# Nanobody mutations against an HxlR family regulator

The target is an HxlR family transcriptional regulator from Pseudomonadota.

Target sequence: MEMPLRPTVLPDCTGVGDVLSRIGDKWSVQIIVVLHDSAQRFNGVKRGVPGISQQMLTRTLRNLERDGLVDRTVRASKPPQVEYVLTPLGRSLAGPVRALAAWAIEHRAAICDSRTTFDASEDENAHR

Starting nanobody, numbered sequentially along the chain: QVQLVESGGGLVQAGGSLRLSCAASGRTFDINAMGWFRQAQGKEREFVATIFLKKGNTYYTNSVKGRFTISRDDATNTVYLQMNSLKPEDTAIYYCAAAQAPEDEGSSVPDDYNYWGQGTQVTVSS

In silico complex, binder last:
């Protein structure tokens, strides 16, 4: 069913913020990294993204497909086999995504140390 | 999170029948497919049959079509494999498997299945 028309603006395409929210989603980032290496079936992706639930993976893959970053392809077999693959657009995003992931990995300890210091300061201020 | 327990294996003469059972327990709400695989000594694990739990569609490898029937009992979360007209080449360890995936996603490939039973030996004597 086609969505009813709205006054001139479609919320799903209105800004860079929507795209940046997708990129900032930790599940989307990890899925893109996994699919960059090869096409995968659903549970192949799930094994490559530790901690993701079946429901979250389903939702995230659907969103990536809706954004044109991932294709869901069905191979004729009995039973049919479904694979997920990065589109050309999705592959163009993989470089920036991997760079952000690398930055996060490199600086994780520093961020954790900063949080510990901040939280200790907050406890001191509340005590005092 | 899901445990699968097989039963019903054993020794049977060629032409005979066996019925394997696989009971699923634990967090089973996301299981979309259950199936059977078998592994003969020295060979890779091969697909035997699968049933998609929501629609009830069934699929079989060619060598067992017409002889094996997969079925389920939703009340007990149990899947059965009725094996008729058994042949010596059916001798193998039979494994139950379950997939947690979207409704239409399960296959004849072991990597699509998240959970596996311990296996039950089926031996068909000539």
């Amino acid at each position: 069913m086609e969505m009813p028309l709205r006054p001139t603006v479609l919320p799903d395409c209105t800004g860079v913020g929507d795209v940046l929210s997708r990129i900032g989603d930790k599940w989307s980032v990890q899925i893109i990294v996994v699919l960059h290496d090869s096409a995968q079936r659903f549970n192949g992706v799930k094994r490559g993204v530790p901690g993701i639930s079946q429901q979250m993976l389903t939702r995230t893959l659907r969103n990536l497909e809706r954004d044109g970053l991932v294709d869901r392809t069905v191979r004729a077999s009995k039973p049919p086999q479904v694979e997920y693959v990065l589109t050309p657009l999705g592959r163009s995003l993989a470089g920036p995504v991997r760079a952000l992931a690398a930055w996060a990995i490199e600086h994780r300890a520093a961020i954790c140390d900063s949080r510990t210091t901040f939280d200790a300061s907050e406890d001191e201020n509340a005590h005092r | 999170q899901v445990q699968l327990v097989e039963s019903g294996g054993g020794l049977v003469q060629a032409g005979g029948s066996l019925r394997l059972s696989c009971a699923a327990s634990g967090r089973t709400f996301d299981i979309n497919a259950m199936g059977w695989f078998r592994q003969a000594q020295g060979k890779e694990r091969e697909f035997v049959a699968t049933i998609f739990l929501k629609k009830g569609n069934t699929y079989y490898t060619n060598s067992v079509k017409g002889r094996f029937t997969i079925s389920r009992d939703d009340a007990t979360n149990t899947v059965y494999l009725q094996m008729n007209s058994l042949k010596p080449e059916d001798t193998a360890i039979y494994y139950c498997a379950a997939a947690q995936a979207p409704e239409d996603e399960g296959s004849s490939v072991p990597d699509d299945y998240n959970y596996w039973g311990q296996g039950t030996q089926v031996t068909v004597s000539s």

All structures here, and all gains, losses and neutral effects, are computed rather than measured.

## S108F+D111W

Both mutations fall in CDR3. Binder Ser108 grazes target Pro79 and Gln81, and binder Asp111 makes a backbone hydrogen bond to target Arg47.

The model predicts severely impaired binding. It cannot place the mutant reliably, so there are no new contacts to inspect. Two large aromatics may be too much for this stretch of loop, but their effects cannot be separated. The starting design remains the template.

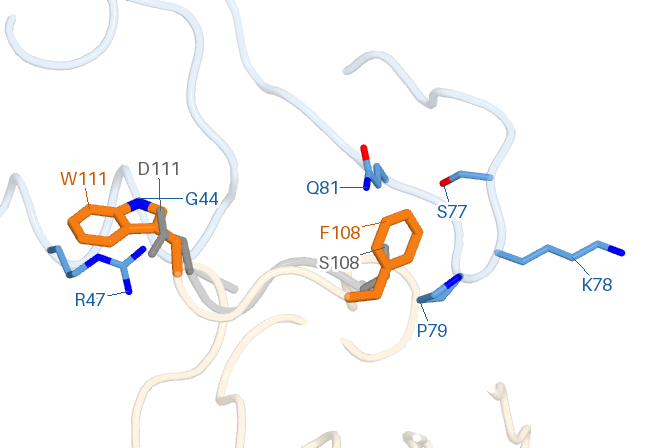
S108F+D111W near target Arg47, Pro79 and Gln81, with old side chains in gray, new ones in orange and target residues in blue. These views use one predicted model apiece and draw its polar contacts as dashes; only those that persist from model to model count as bonds in the text.

## Y59F+S107H

Tyr59 in CDR2 lies against the target loop of Lys78, Pro79 and Pro80. Ser107 in CDR3 only brushes target Pro79 and Gln81.

The predicted interface is about as good as that of the template, which stays. Phe59 packs against target Pro79 alone, and His107 skims Pro79 and Pro80. Elsewhere contacts are traded: binder Glu105 loses its salt bridge to target Arg72, while binder Asp104 gains a backbone hydrogen bond to it. The hydroxyl at 59 seems dispensable, at least in this pairing.

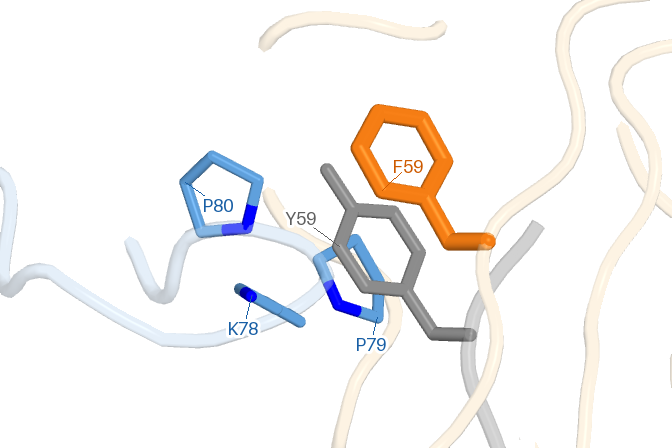
Y59F beside target Lys78, Pro79 and Pro80.

## V109Y

Val109 in CDR3 rests against target Arg41.

The modelled interaction benefits, and this mutant becomes the template. Tyr109 keeps the Arg41 contact and also reaches target Gln81, while binder Asp111 gains a salt bridge to Arg41. The larger, flat side chain probably helps by covering two target residues where valine covers one. The gain comes despite binder Lys65 now sitting near the like charge of target Lys78.

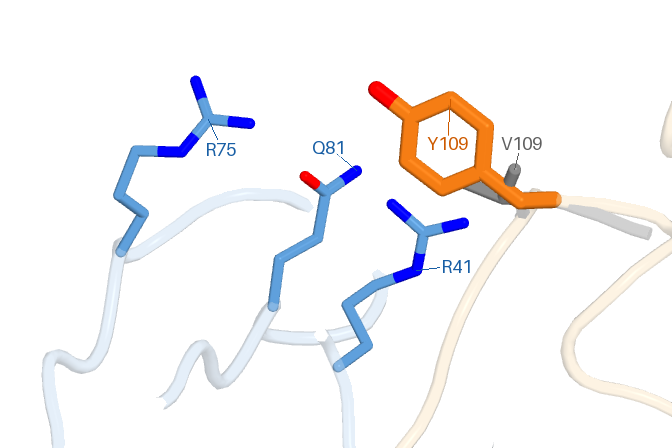
V109Y with target Arg41, Arg75 and Gln81.

## D30G+F52L

In this template, Asp30 in CDR1 has only glancing contact with target Gln54 and Gln55. Phe52 in CDR2 packs against target Pro79.

The model predicts improved binding, and both mutations join V109Y in the template. Gly30 just reaches target Gln54, and Leu52 has no lasting contact. Binder Ala101 leaves target Phe42, and binder Asp111 loses salt bridges to target Arg41 and Arg47. These losses do not explain the gain, and neither mutation can be credited alone.

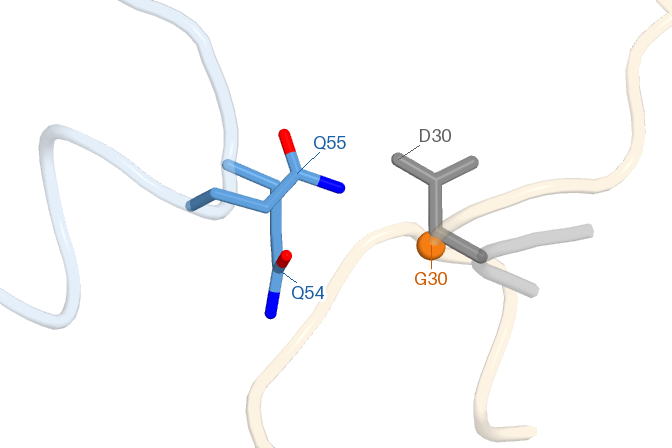
D30G next to target Gln54 and Gln55.

## A99L

Ala99, near the start of CDR3, makes no persistent contact with the target.

The computed interface is worse than the template's, so alanine stays. Leu99 only grazes target Asn43, while binder Gln100 comes off target Gln54, binder Asp104 loses its salt bridge to target Arg72, and binder Glu105 stops packing against target Tyr84. Extra bulk at the base of the loop probably shifts the residues that follow.

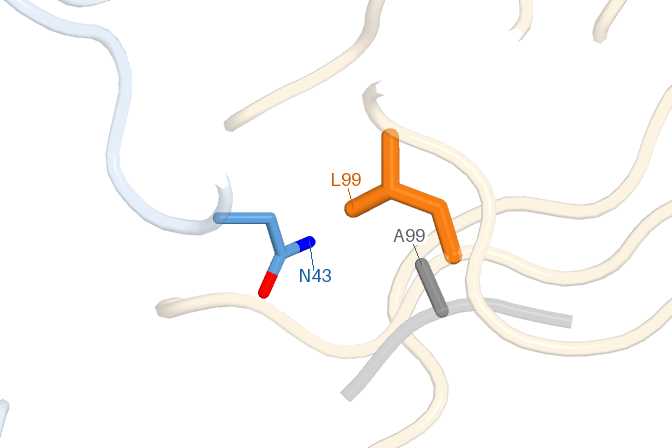
A99L and target Asn43.

## Y109Q

Binder Tyr109 lies across target Arg41 and Gln81 and hydrogen-bonds to the latter.

The interaction is predicted to suffer, and the template keeps tyrosine. Gln109 still meets Arg41 but loses both the packing and the hydrogen bond with Gln81. Like valine, glutamine engages only one of the two, which suggests that spanning both is the advantage of the ring.

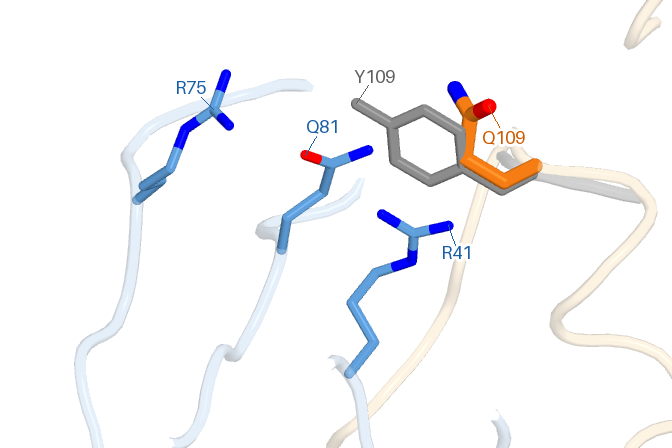
Y109Q among target Arg41, Arg75 and Gln81.

## P102W

Pro102 in CDR3 sits against Phe42, in a target helix.

Modelling gives greatly impaired binding, and the mutation is dropped. Trp102 still contacts Phe42, but binder Gln100 loses its backbone hydrogen bond to target Asn43, and binder Glu105 lets go of target Tyr84. New salt bridges from binder Asp111 to target Arg41 and Arg47 do not compensate. The compact, rigid proline may hold a loop shape that tryptophan distorts.

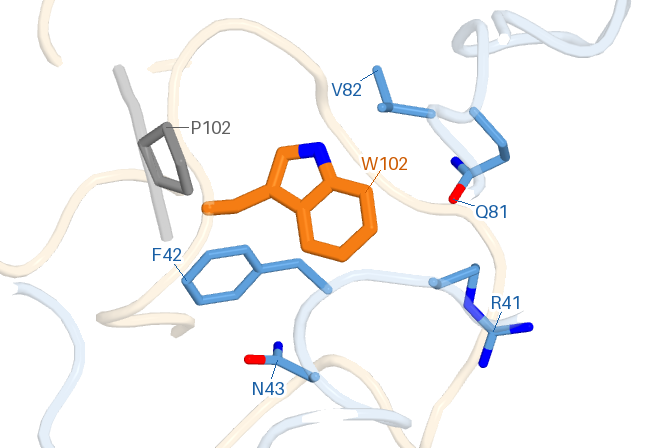
P102W near target Arg41, Phe42 and Asn43, with the old binder laid onto the new pose.

## Y59R+A101S

Binder Tyr59 covers target Lys78, Pro79 and Pro80, and Ala101 in CDR3 makes a backbone hydrogen bond to target Gln54.

The predicted interface is far poorer than the template's, and neither mutation is kept. No dependable pose emerges. Arginine removes a ring from the prolines and would bring positive charge near Lys78, a plausible cause, though A101S may contribute.

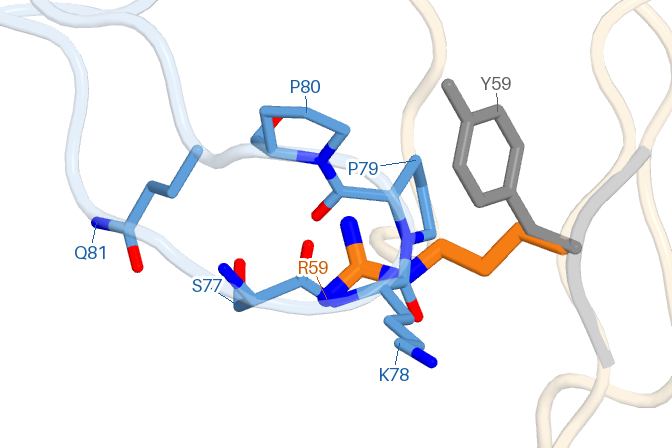
Y59R laid onto the earlier design's pose, by target Lys78, Pro79 and Pro80.

## Y59L+S107F

This mutant replaces binder Tyr59, which packs along target Lys78 to Pro80, and binder Ser107, which lightly touches Pro79.

The computed interaction suffers badly, so the template stands. Neither Leu59 nor Phe107 holds a contact with the target. Binder Thr50 also loses target Pro79 and binder Glu105 loses target Val82, although other CDR3 residues gain contacts. Set beside the tolerated Phe59, this suggests that position 59 needs a ring and that hydrophobicity is not enough. The different substitutions at 107 leave that uncertain.

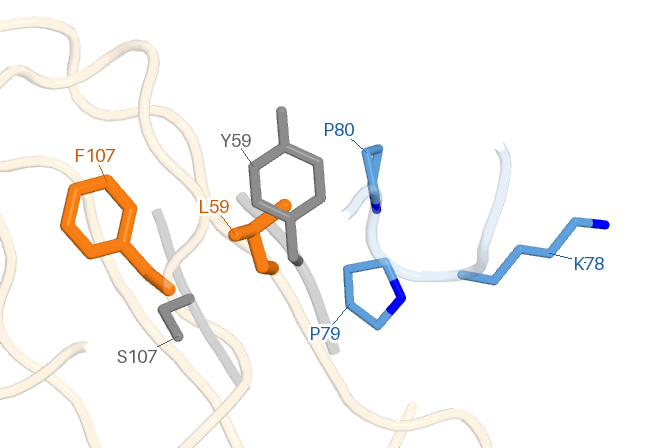
Y59L+S107F with target Lys78, Pro79 and Pro80.

## A101M+E105D

Binder Ala101 has a backbone hydrogen bond to target Gln54. Glu105 in CDR3 faces the target's strands, where it forms a salt bridge with Arg72, packs against Val82 and Tyr84, and hydrogen-bonds to Tyr84.

The model predicts weaker binding, and the pair is set aside. Met101 preserves the backbone bond. Asp105 still touches Val82 and bonds to its backbone, but gives up Arg72 and Tyr84 and pairs with target Arg41. Being one methylene shorter, aspartate may be unable to reach the original partners, though the methionine's share is unknown.

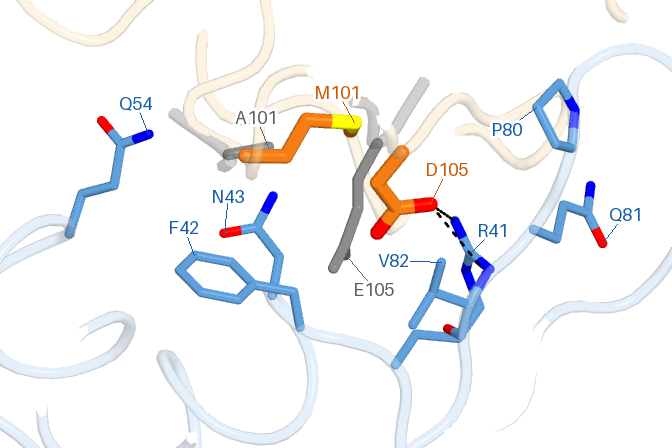
A101M+E105D with target Arg41, Gln54 and Val82.

## Y109D

The mutation puts a short acid in place of binder Tyr109, which spans target Arg41 and Gln81.

The modelled interface is much worse than the template's, and tyrosine is retained. Asp109 forms a salt bridge with Arg41, but the ring's packing and the bond to Gln81 disappear, as does the packing of binder Glu105 against target Tyr84. A complementary charge appears to be a poor substitute for surface coverage here.

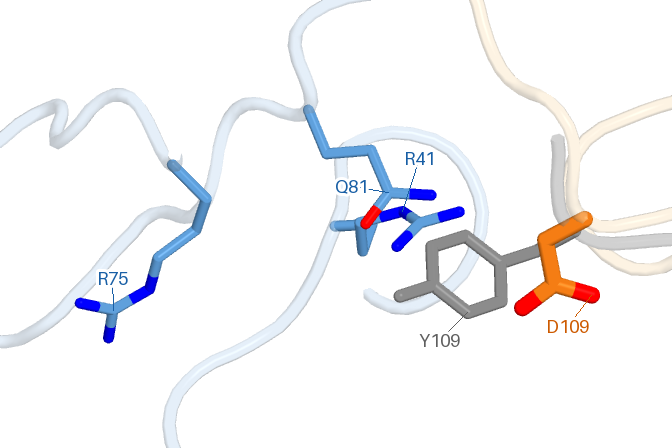
Y109D beside target Arg41, Arg75 and Gln81.

## E105K+D112P

Binder Glu105 engages target Arg72, Val82 and Tyr84. Asp112 in CDR3 packs and forms a salt bridge with target Arg41, and makes a backbone hydrogen bond to target Asn43.

The interaction is predicted to suffer heavily, leaving the template unchanged. The model finds no convincing arrangement of the complex. Both acids that pair with these arginines are gone, lysine could be repelled by Arg72, and proline could distort the backbone near Asn43. Any of these may be responsible.

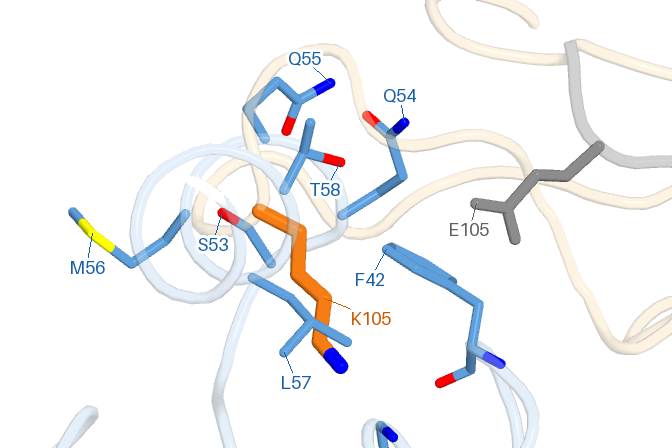
E105K laid onto the earlier design's pose, with target Phe42, Lys46, Gln54 and Thr58.

## E105I+D112Y

The same two binder acids, partners of target Arg72 and Arg41 respectively, now become isoleucine and tyrosine.

Computed binding is sharply impaired, and the mutant is discarded. Again there is no trustworthy pose. Since this happens without a charge reversal or a proline, loss of the two carboxylates is the simplest explanation for both mutants.

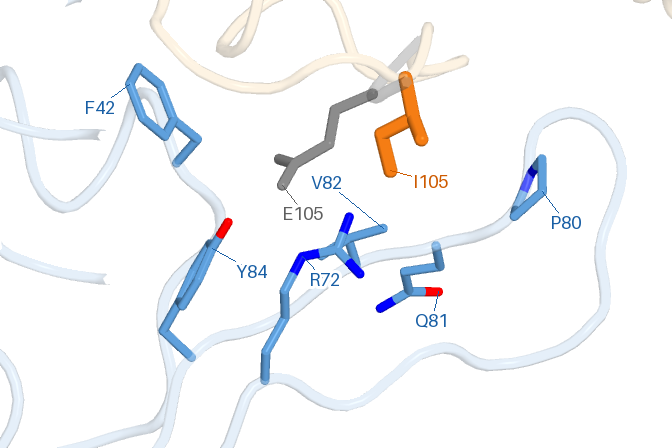
E105I laid onto the earlier design's pose, with target Arg72, Val82 and Tyr84.

## N114H

Asn114, near the end of CDR3, hydrogen-bonds to target Asn43.

The predicted interface falls below the template's, so asparagine stays. His114 makes only marginal contact with Asn43, and the hydrogen bond is lost. With no other contact changing, the likely cause is that the bulkier ring cannot reproduce the geometry of the amide.

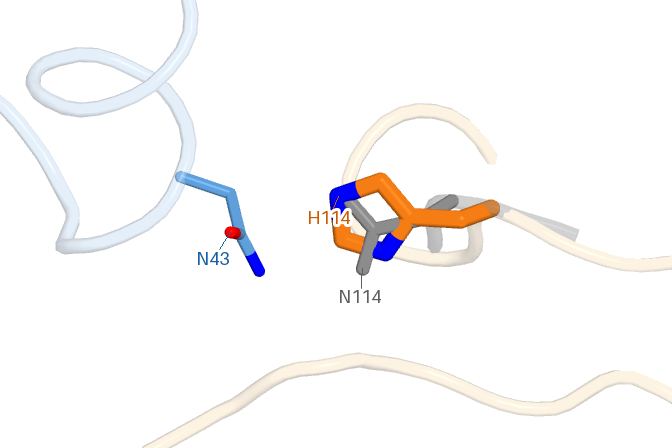
N114H next to target Asn43.

## I31T+S108R

Ile31 in CDR1 has no stable contact with the target, and Ser108 in CDR3 just brushes target Pro79.

The computed interaction benefits, and both mutations enter the template. Thr31 still makes no regular contact, whereas Arg108 hydrogen-bonds to the backbone of target Lys78. A long, flexible donor can reach a backbone carbonyl even on a positively charged residue. That bond is a plausible source of the gain, but no mutant separates it from I31T.

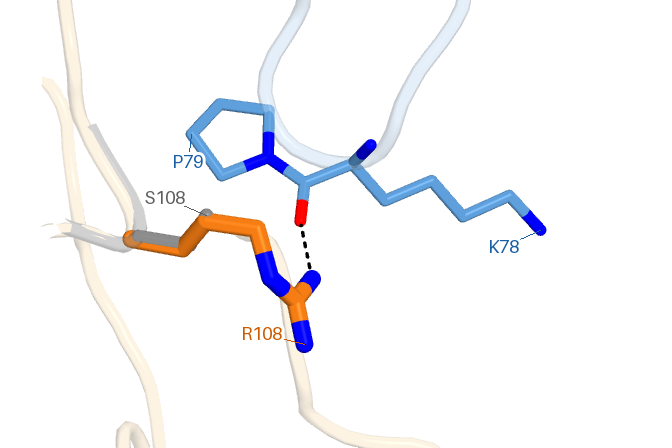
S108R with target Lys78 and Pro79.

## Y59E+A101N

Binder Tyr59 still rests on target Lys78, Pro79 and Pro80, and binder Ala101 keeps its backbone hydrogen bond to target Gln54.

The model predicts a large loss of binding, and the template is kept. The mutant cannot be positioned with confidence. Glutamate could in principle pair with Lys78, yet this mutant fares like those carrying arginine or leucine at 59. The missing ring is the common factor, although A101N may add to the damage.

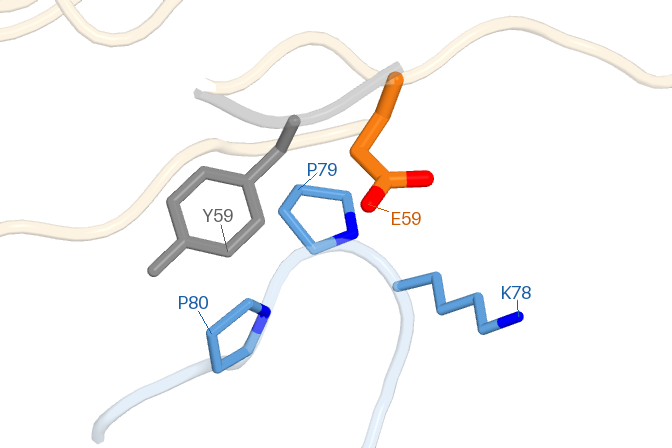
Y59E near target Lys78, Pro79 and Pro80.

## F29S+E105Y

Phe29 in CDR1 leans on target Gln55, and binder Glu105 holds target Arg72, Val82 and Tyr84.

The modelled interface is worse than the template's, and neither mutation is carried forward. Ser29 loses touch with the target. Tyr105 settles against target Arg41 and Phe42 in place of the strand residues, and binder Tyr109 loses its hydrogen bond to target Gln81. The new packing apparently fails to repay these losses, which cannot be assigned to one mutation.

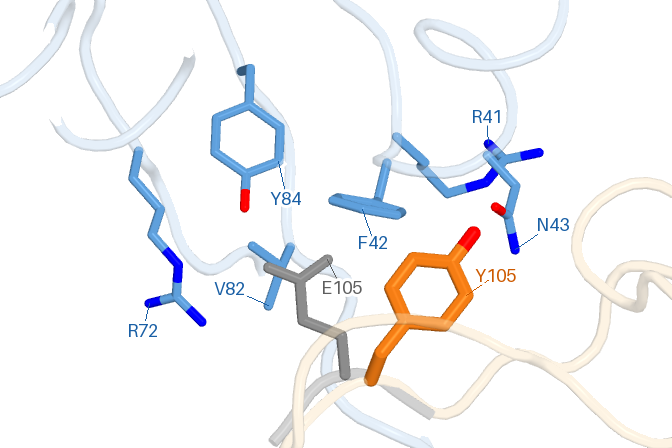
E105Y with target Arg41, Phe42, Arg72 and Tyr84.

## The resulting design and the target's preferences

The best design carries D30G+I31T+F52L+S108R+V109Y. It is predicted to bind far better than the starting nanobody, and its interface is modelled with confidence.

Final sequence: QVQLVESGGGLVQAGGSLRLSCAASGRTFGTNAMGWFRQAQGKEREFVATILLKKGNTYYTNSVKGRFTISRDDATNTVYLQMNSLKPEDTAIYYCAAAQAPEDEGSRYPDDYNYWGQGTQVTVSS

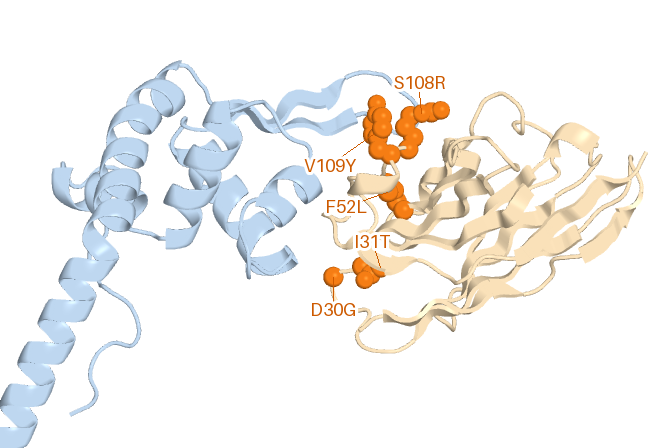
The whole final complex, with the target in pale blue, the binder in pale orange and the side chains that differ from the start as orange spheres.

The predictions favor an interface carried mainly by CDR3. Single mutations give the clearest evidence: a tyrosine at binder position 109 to span target Arg41 and Gln81, a proline at 102 against target Phe42, an asparagine at 114 to bond with target Asn43, and a small residue at 99.

Paired mutations suggest further preferences. Binder position 105 favors glutamate, with the length and charge to reach target Arg72 and Tyr84, and binder Asp112 appears worth keeping opposite target Arg41. The target loop from Lys78 to Pro80 favors an aromatic ring at binder position 59, with binder Phe47 and Thr50 also packing there, and may reward a long hydrogen-bond donor at 108.

The predictions argue against added bulk at binder positions 99 and 102, a non-aromatic residue at 59, large aromatics at both 108 and 111, and removal of the acids at 105 and 112. Although this site is rich in arginine and lysine, they do not favor trading a well-packed tyrosine for a negative charge.